User: The target is the adaptor protein ClpS core domain-containing protein from Pontibacillus.

Target sequence: MTQISSYQVHFNQRISMEEIMNIYRFVSKGTYDVYLYQDDLIADVSNLPKLLSFFLYYQKKSPILMIIDGENVEYAYEKIIKVCEKPLEKCEVRSNHEAPAHVAIQV

Starting minibinder: SKREYLMKELNEVFSKLRDLFEKHDDKELKRYILDKIAKAFEIFEDADSEEGKEEALQDMEDALEEFIERANQ

Predicted structure:
């Protein structure tokens, strides 16, 4: 049974090409569809030109929404954020965020 | 190690690419150069030898030089 889950990722510094390469390789070899979203930037992680463009233009001060579609999405998430943890001082990843779900109706 | 050296050079290419793209607004040139970099990156990843990886890195550096030449015109 496939699932769709969203995760918020936050970096305290810019992601390296090595990290981008490892994310691309993991997703391209797996059975997951992974999307990155920030404001009006969207990347399908399996599309290398779009992935590179995303990481060239994203704002590191703002969170990135990662959407994972597939089986066992929590496993895929853990593997992807682990790629970003290798340099202790280069990347900080946060895992327990839901996208804002609702705008309160004013009466 | 030689692997660490190759990874360091790859990261330097991306850092240079990022800096150049922040300074210039020619979207068609950026797309063209990005496609060349992405193709060379796939070759780098698939290469079986250090020589193949170094050649792919040279292709990336050549694309950066092409960007600089064309962006300055």
């Amino acid at each position: 049974m496939t699932q769709i889950s969203s995760y918020q990722v936050h970096f305290n510094q810019r992601i390296s090409m090595e990290e981008i390469m490892n994310i691309y390789r993991f997703v391209s070899k797996g059975t997951y569809d992974v999307y990155l979203y920030q404001d009006d930037l969207i990347a399908d992680v399996s599309n290398l030109p779009k992935l590179l463009s995303f990481f060239l233009y994203y704002q590191k001060k703002s969170p990135i929404l990662m959407i994972i579609d597939g089986e066992n999405v929590e496993y895929a998430y853990e593997k992807i954020i682990k790629v970003c943890e290798k340099p202790l001082e280069k990347c900080e990843v946060r895992s327990n965020h839901e996208a804002p779900a609702h705008v309160a109706i004013q009466v | 190690s030689k692997r660490e050296y190759l990874m360091k050079e790859l990261n330097e290419v991306f850092s240079k690419l990022r800096d150049l793209f922040e300074k210039h607004d020619d979207k068609e040139l950026k797309r063209y150069i990005l496609d060349k970099i992405a193709k060379a990156f796939e070759i780098f990843e698939d290469a079986d030898s250090e020589e193949g990886k170094e050649e792919a890195l040279q292709d990336m550096e050549d694309a950066l030089e092409e960007f600089i030449e064309r962006a300055n015109q």

All structures and outcomes here are computed, not measured.

For the first step, evaluate the effect of the binder mutations Ser15Ala and Glu42Ile on affinity.

Expert: Predicted affinity increases greatly, and this variant becomes the baseline. On binder helix 2, Glu42 touches target Leu48, while Ile42 reaches both Leu48 and Tyr24. Binder Phe41 also gains target Leu52. Position 15, on helix 1, has no stable contact either way. Replacing a charge beside hydrophobic residues plausibly helps, though neither mutation is tested alone.

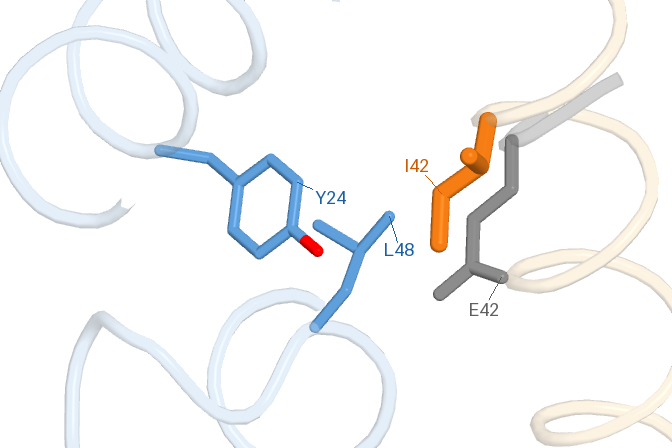
Glu42Ile with target Tyr24 and Leu48, showing the old side chain in gray, the new in orange and target residues in blue. Throughout, dashed lines are the polar contacts of just the one model drawn; the text counts only contacts that most of the models share.

User: With Asn11Leu and Glu45Pro, is binding stronger or weaker?

Expert: Much weaker in the prediction, so neither is kept. Binder Asn11, on helix 1, hydrogen-bonds to the backbone of target Met17, and binder Glu45, on helix 2, rests against target Met21 and Arg25. The variant has no reliable placement on the target. Leucine's side chain cannot hydrogen-bond and proline tends to disrupt helices, so either could be responsible.

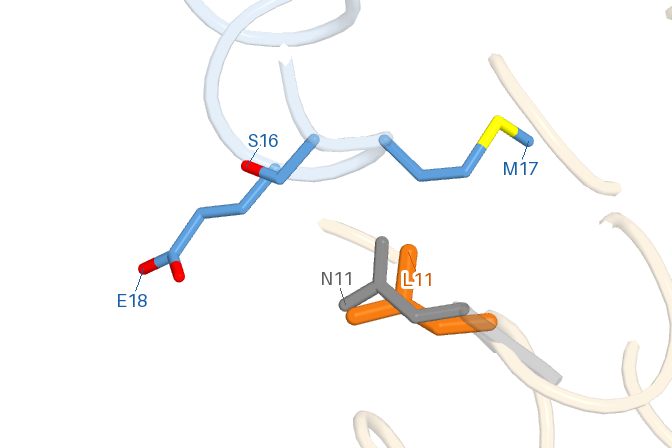
Asn11Leu, overlaid on the earlier design's pose, with target Ser16, Met17 and Glu18.

User: Is the effect of Phe14Tyr, Leu34Tyr, Phe41Asp and Glu45Asp positive, negative or null?

Expert: Strongly negative for computed affinity, and the baseline stands. Binder Phe14, on helix 1, nestles among target Met17, Ile20, Leu52, Phe55 and Leu56. On binder helix 2, Leu34 meets target Ser53, Phe41 meets target Met17, Met21 and Leu52, and Glu45 meets target Met21 and Arg25. No dependable complex emerges afterward. Bringing hydroxyls and a new charge onto this largely hydrophobic surface is probably costly.

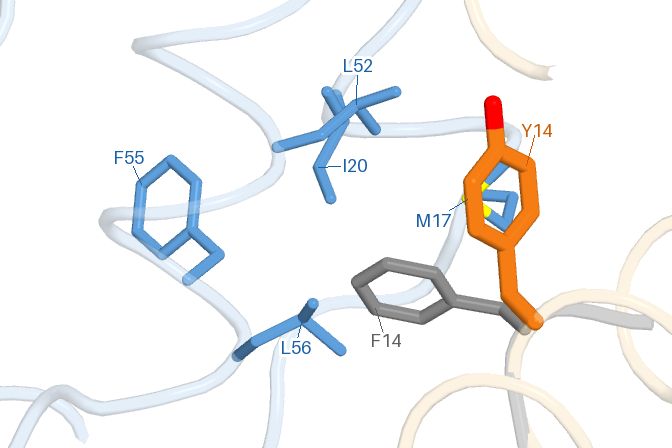
Phe14Tyr, overlaid on the earlier design's pose, with target Met17, Ile20, Leu52, Phe55 and Leu56.

User: Could Leu10Glu and Lys30Arg cost the binder some of its grip?

Expert: Yes, the modelled grip loosens sharply, and both are dropped. Binder Leu10, on helix 1, lies against target Met17, while binder Lys30, on helix 2, hydrogen-bonds to target Tyr57. The variant's position is uncertain. Arginine preserves the positive charge, so a carboxylate beside methionine seems the likelier problem.

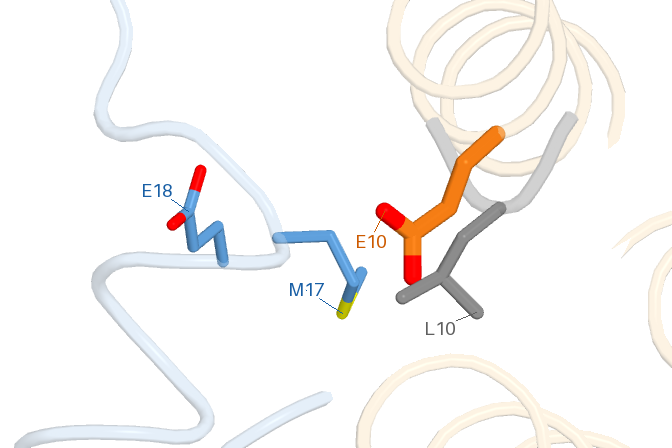
Leu10Glu with target Met17 and Glu18.

User: Evaluate the effect of Leu10Tyr alone.

Expert: Predicted affinity falls steeply, so Leu10 stays. Its contact with target Met17 gives way to a complex too uncertain to interpret. Tyrosine is bulkier and, like glutamate, more polar, which suggests that this spot suits a moderately sized nonpolar side chain.

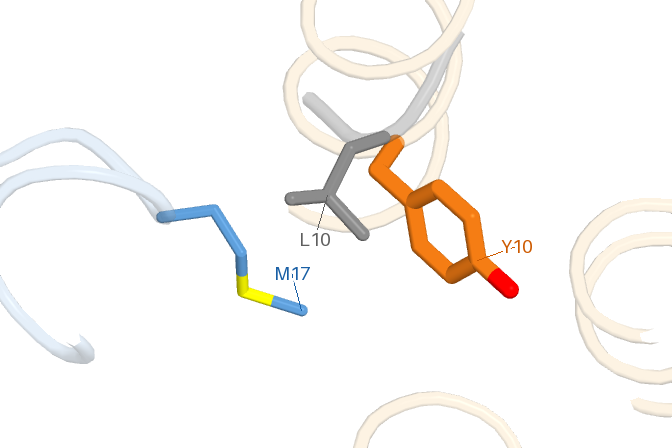
Leu10Tyr with target Met17.

User: Which word fits binding with Phe14Leu and Leu34Ala, stronger or weaker?

Expert: Weaker, by a wide predicted margin, and the baseline holds. Binder Phe14 fills the hydrophobic patch between target Met17 and Leu56, and binder Leu34 touches target Ser53. With both shrunk, the binder finds no convincing fit. The replacements are still nonpolar, so lost volume or shape at either site may be the cause.

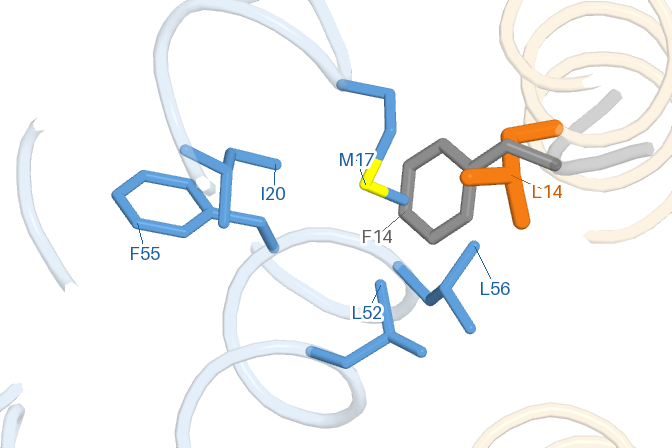
Phe14Leu with target Met17, Ile20, Leu52, Phe55 and Leu56.

User: Is Ala38Glu positive, negative or null for affinity?

Expert: The prediction is strongly negative, so Ala38 remains. This helix 2 residue tucks its methyl group against target Leu48 and Pro49, whereas the glutamate variant cannot be placed reliably. There is probably little room, or little water, for a longer charged side chain.

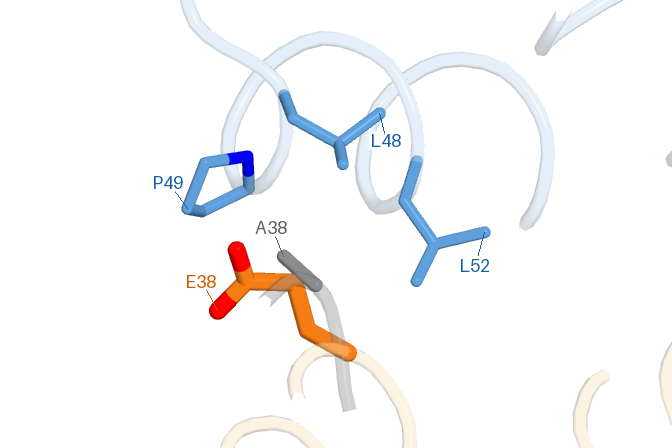
Ala38Glu with target Leu48, Pro49 and Leu52.

User: Could Asn11Tyr loosen the binder's hold?

Expert: Yes, the expected hold is far looser, and the mutation is discarded. Binder Asn11 hydrogen-bonds to the backbone of target Met17, but with tyrosine no clear bound arrangement appears. Together with the earlier leucine variant, this suggests that a short amide has the reach and geometry that this stretch of backbone needs.

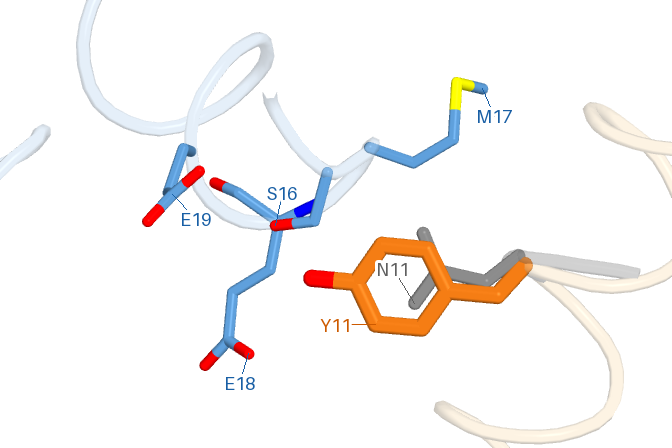
Asn11Tyr, overlaid on the earlier design's pose, with target Ser16, Met17, Glu18 and Glu19.

User: Evaluate what Glu45Met does to affinity.

Expert: Computed affinity increases, and Met45 joins the baseline. It keeps glutamate's contacts with target Met21 and Arg25 and adds Tyr24. A flexible, uncharged side chain likely fits better against a methionine, an aromatic ring and the hydrocarbon stem of an arginine.

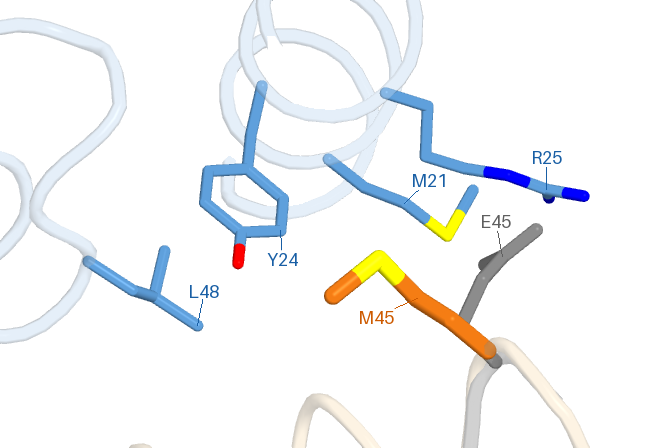
Glu45Met with target Met21, Tyr24, Arg25 and Leu48.

User: Is binding stronger or weaker with Met7Tyr, Leu17Phe, Ala38Met and Phe41Leu?

Expert: It is predicted to be far weaker, and none carries forward. On binder helix 1, Met7 touches target Glu18 and Met21, and Leu17 touches target Leu56. Binder Ala38 sits against target Leu48 and Pro49, and binder Phe41 against target Met17, Met21, Leu48 and Leu52. The variant has no trustworthy fit. Three side chains grow, so crowding is plausible, but this step cannot single one out.

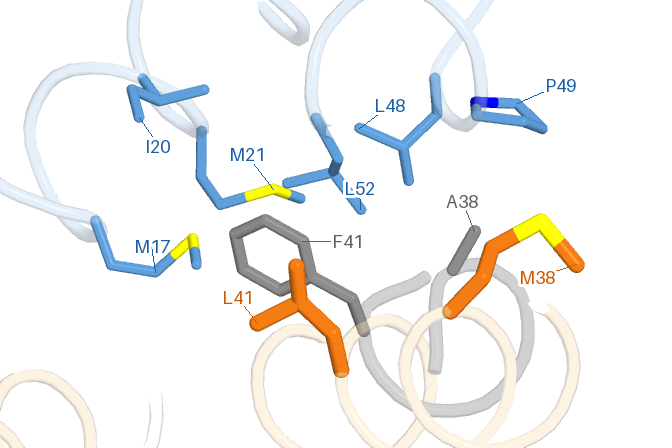
Phe41Leu and Ala38Met with target Met17, Ile20, Met21, Leu48, Pro49 and Leu52.

User: Is the effect of Phe21Ile with Phe41Ile positive, negative or null?

Expert: Negative for modelled affinity, so the baseline is unchanged. Binder position 21, on helix 1, shifts from target Leu56 to Tyr57, while Ile41 keeps phenylalanine's partners. Binder Leu10 and Ile42 gain target Met21 and Tyr24, respectively, but binder Phe14 and Leu34 lose target Phe55 and Ser53. The packing is rearranged, and the contacts do not clearly explain the decline.

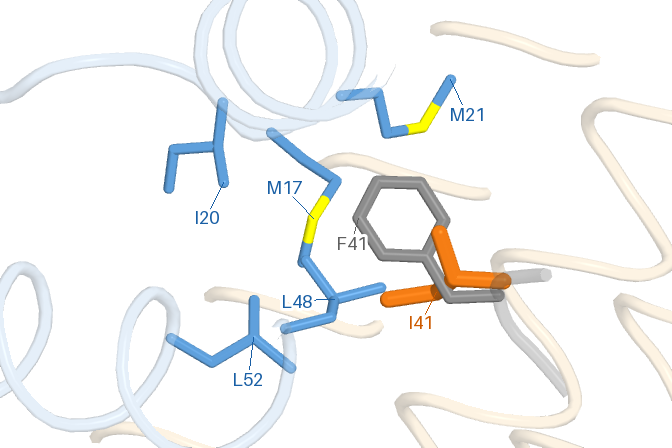
Phe41Ile with target Met17, Ile20, Met21, Leu48 and Leu52.

User: Could Met7Ala and Phe44Trp cost some grip?

Expert: No, the predicted grip tightens, and both enter the baseline. Binder Ala7 keeps target Glu18 but gives up Met21. On helix 2, Trp44 settles against that same methionine, which Phe44 only grazes. Binder Asn11 also gains packing with target Met17, and binder Asp46 forms a salt bridge with target Arg25. The larger ring may take over where Met7 withdraws, though their contributions are not separated.

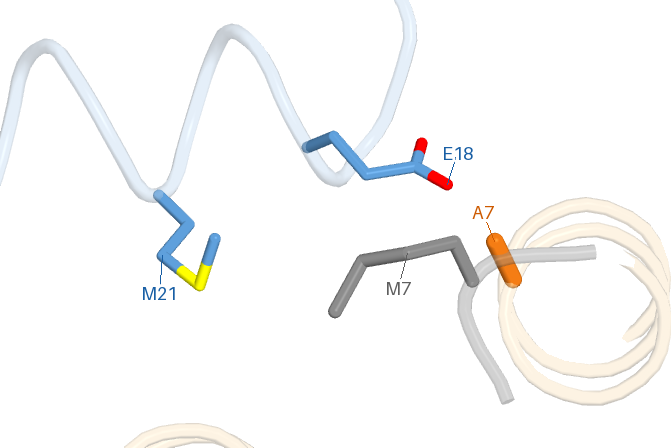
Met7Ala with target Glu18 and Met21.

User: Evaluate the effect of Glu4Arg on affinity.

Expert: Expected affinity decreases greatly, so Glu4 stays. Neither side chain at this helix 1 position makes a lasting target contact. Elsewhere, binder Asn11 loses its packing with target Met17, and binder Phe14 loses target Leu52. The charge reversal may act indirectly, but the local contacts offer no explanation.

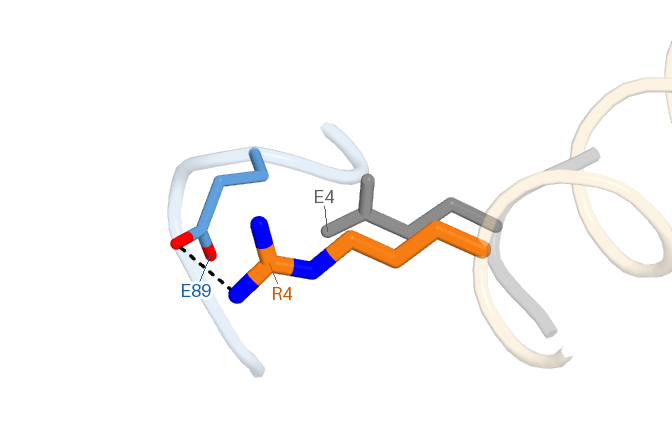
Glu4Arg with target Glu89.

User: If Glu4Arg comes with Val13Ala, is binding stronger or weaker than the baseline?

Expert: Far weaker as modelled, and both are rejected. Neither original helix 1 residue steadily touches the target, yet the variant has no well-defined place on it. Contacts again leave this unexplained. Since Glu4Arg is harmful alone, the effect of Val13Ala remains unknown.

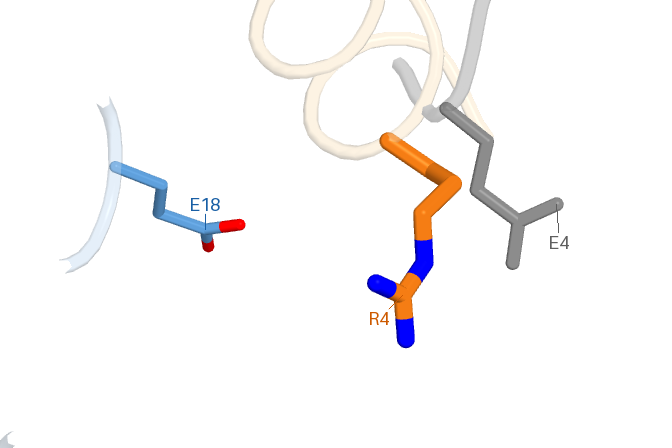
Glu4Arg with target Glu18.

User: Are Arg18Phe, Lys30Gln, Arg31Asn and Asp35Thr together positive, negative or null?

Expert: Strongly negative for predicted affinity, so the baseline stands. Binder Arg18, on helix 1, touches target Leu56 and Arg14, despite sharing the latter's charge. On binder helix 2, Lys30 brushes target Tyr57, Asp35 brushes target Pro49, and Arg31 has no regular partner. The variant yields no credible complex. Phenylalanine may suit this partly polar site poorly, or removing several charges may unsettle the binder.

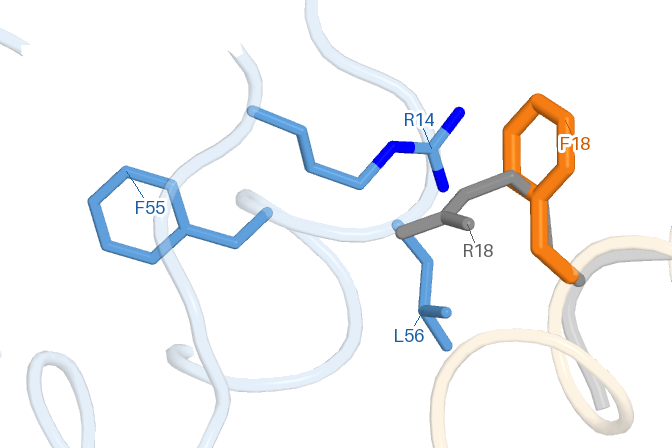
Arg18Phe with target Arg14, Phe55 and Leu56.

User: Could Arg18Gln, Phe41Ala, Met60Leu and Glu61Lys weaken the grip?

Expert: No, the computed grip tightens, making this the baseline. Binder Gln18 replaces a like-charge pairing with hydrogen bonds to target Arg14 and the backbone of target Phe55. Ala41 only skims the residues that Phe41 rests on. On helix 3, Leu60 reaches target Met17, unlike Met60, while position 61 stays out of steady contact.

Binder Asn11 gains a hydrogen bond to the backbone of target Glu18, and binder Ala15 now touches target Arg14 and hydrogen-bonds to it through its own backbone. Binder Asn11, Phe14 and Leu17 lose packing with target Met17, Phe55 and Leu56, respectively. Better polar pairing plausibly outweighs those losses, but no single mutation can take the credit.

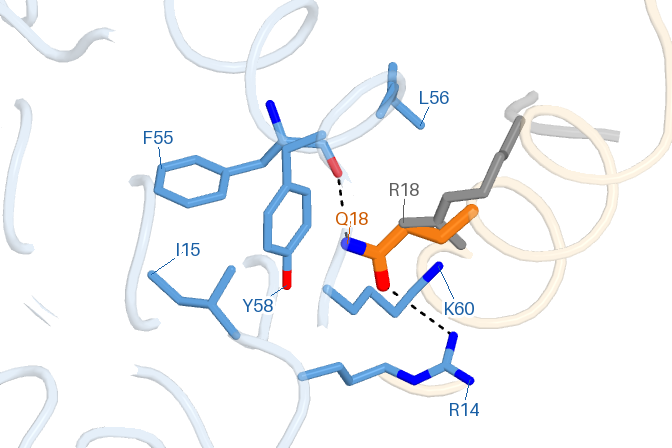
Arg18Gln with target Arg14, Ile15, Phe55, Leu56, Tyr58 and Lys60.

User: Evaluate the effect of Leu10His, Phe21Tyr, Leu34His and Ile37Arg.

Expert: Predicted affinity drops sharply, and none is kept. Binder Leu10 covers target Met17, and binder Phe21 covers target Leu56 and Tyr57. On binder helix 2, Leu34 meets target Leu52 and Ser53, and Ile37 meets target Leu56. The variant cannot be positioned with any certainty. Every replacement adds polarity or charge to a mostly hydrophobic face, which is the likely collective cause.

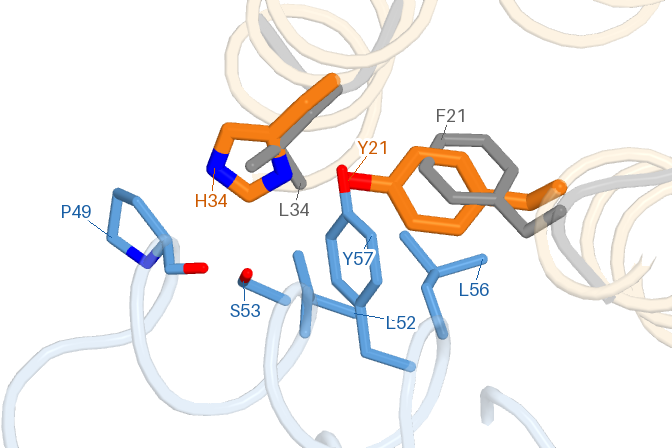
Leu34His and Phe21Tyr, overlaid on the earlier design's pose, with target Pro49, Leu52, Ser53, Leu56 and Tyr57.

User: Which design comes out best overall?

Expert: The current baseline, carrying Met7Ala, Ser15Ala, Arg18Gln, Phe41Ala, Glu42Ile, Phe44Trp, Glu45Met, Met60Leu and Glu61Lys. It is predicted to bind far better than the start, with a confidently modelled interface.

Final sequence: SKREYLAKELNEVFAKLQDLFEKHDDKELKRYILDKIAKAAIIWMDADSEEGKEEALQDLKDALEEFIERANQ

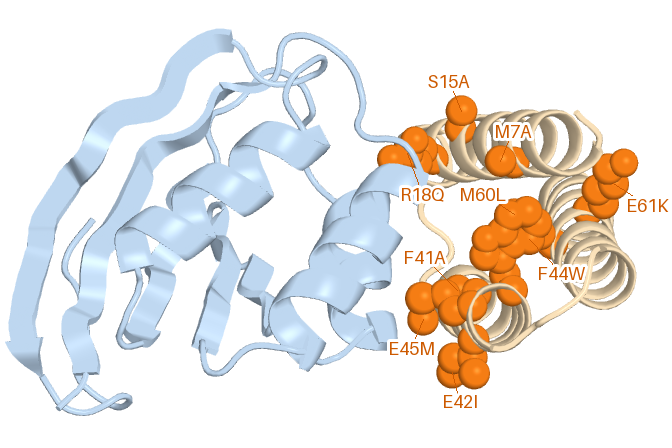
The whole final complex, with the target in pale blue, the binder in pale orange and side chains that differ from the start as orange spheres.

User: What does this target want from a binder?

Expert: The predictions favor a closely fitted hydrophobic center. Binder Phe14 sits among target Met17, Ile20, Leu52 and Leu56. Binder Leu10 and Leu60 flank target Met17, while binder Phe21, Leu34 and Ile37 cover the target helix from Leu52 to Tyr57. A small Ala38 suits the spot by target Pro49. Large, mostly nonpolar side chains such as binder Trp44 and Met45 suit the surface around target Met21. Binder position 41 can be small in the final combination, and Ile42, though part of a large early gain, is not among the final contacts.

At the rim, the predictions favor neutral amides: binder Asn11 for the backbone of target Met17 and Glu18, and binder Gln18 for target Arg14 and the Phe55 backbone. Acidic binder residues Asp19 and Glu22 pair with target Arg14 and Lys60, respectively.

They disfavor tyrosine at binder positions 10 and 11, glutamate at 38 and arginine at 4. The combined mutations also suggest, less directly, avoiding changes to Phe14, proline within helix 2, and polar or charged groups in the hydrophobic center.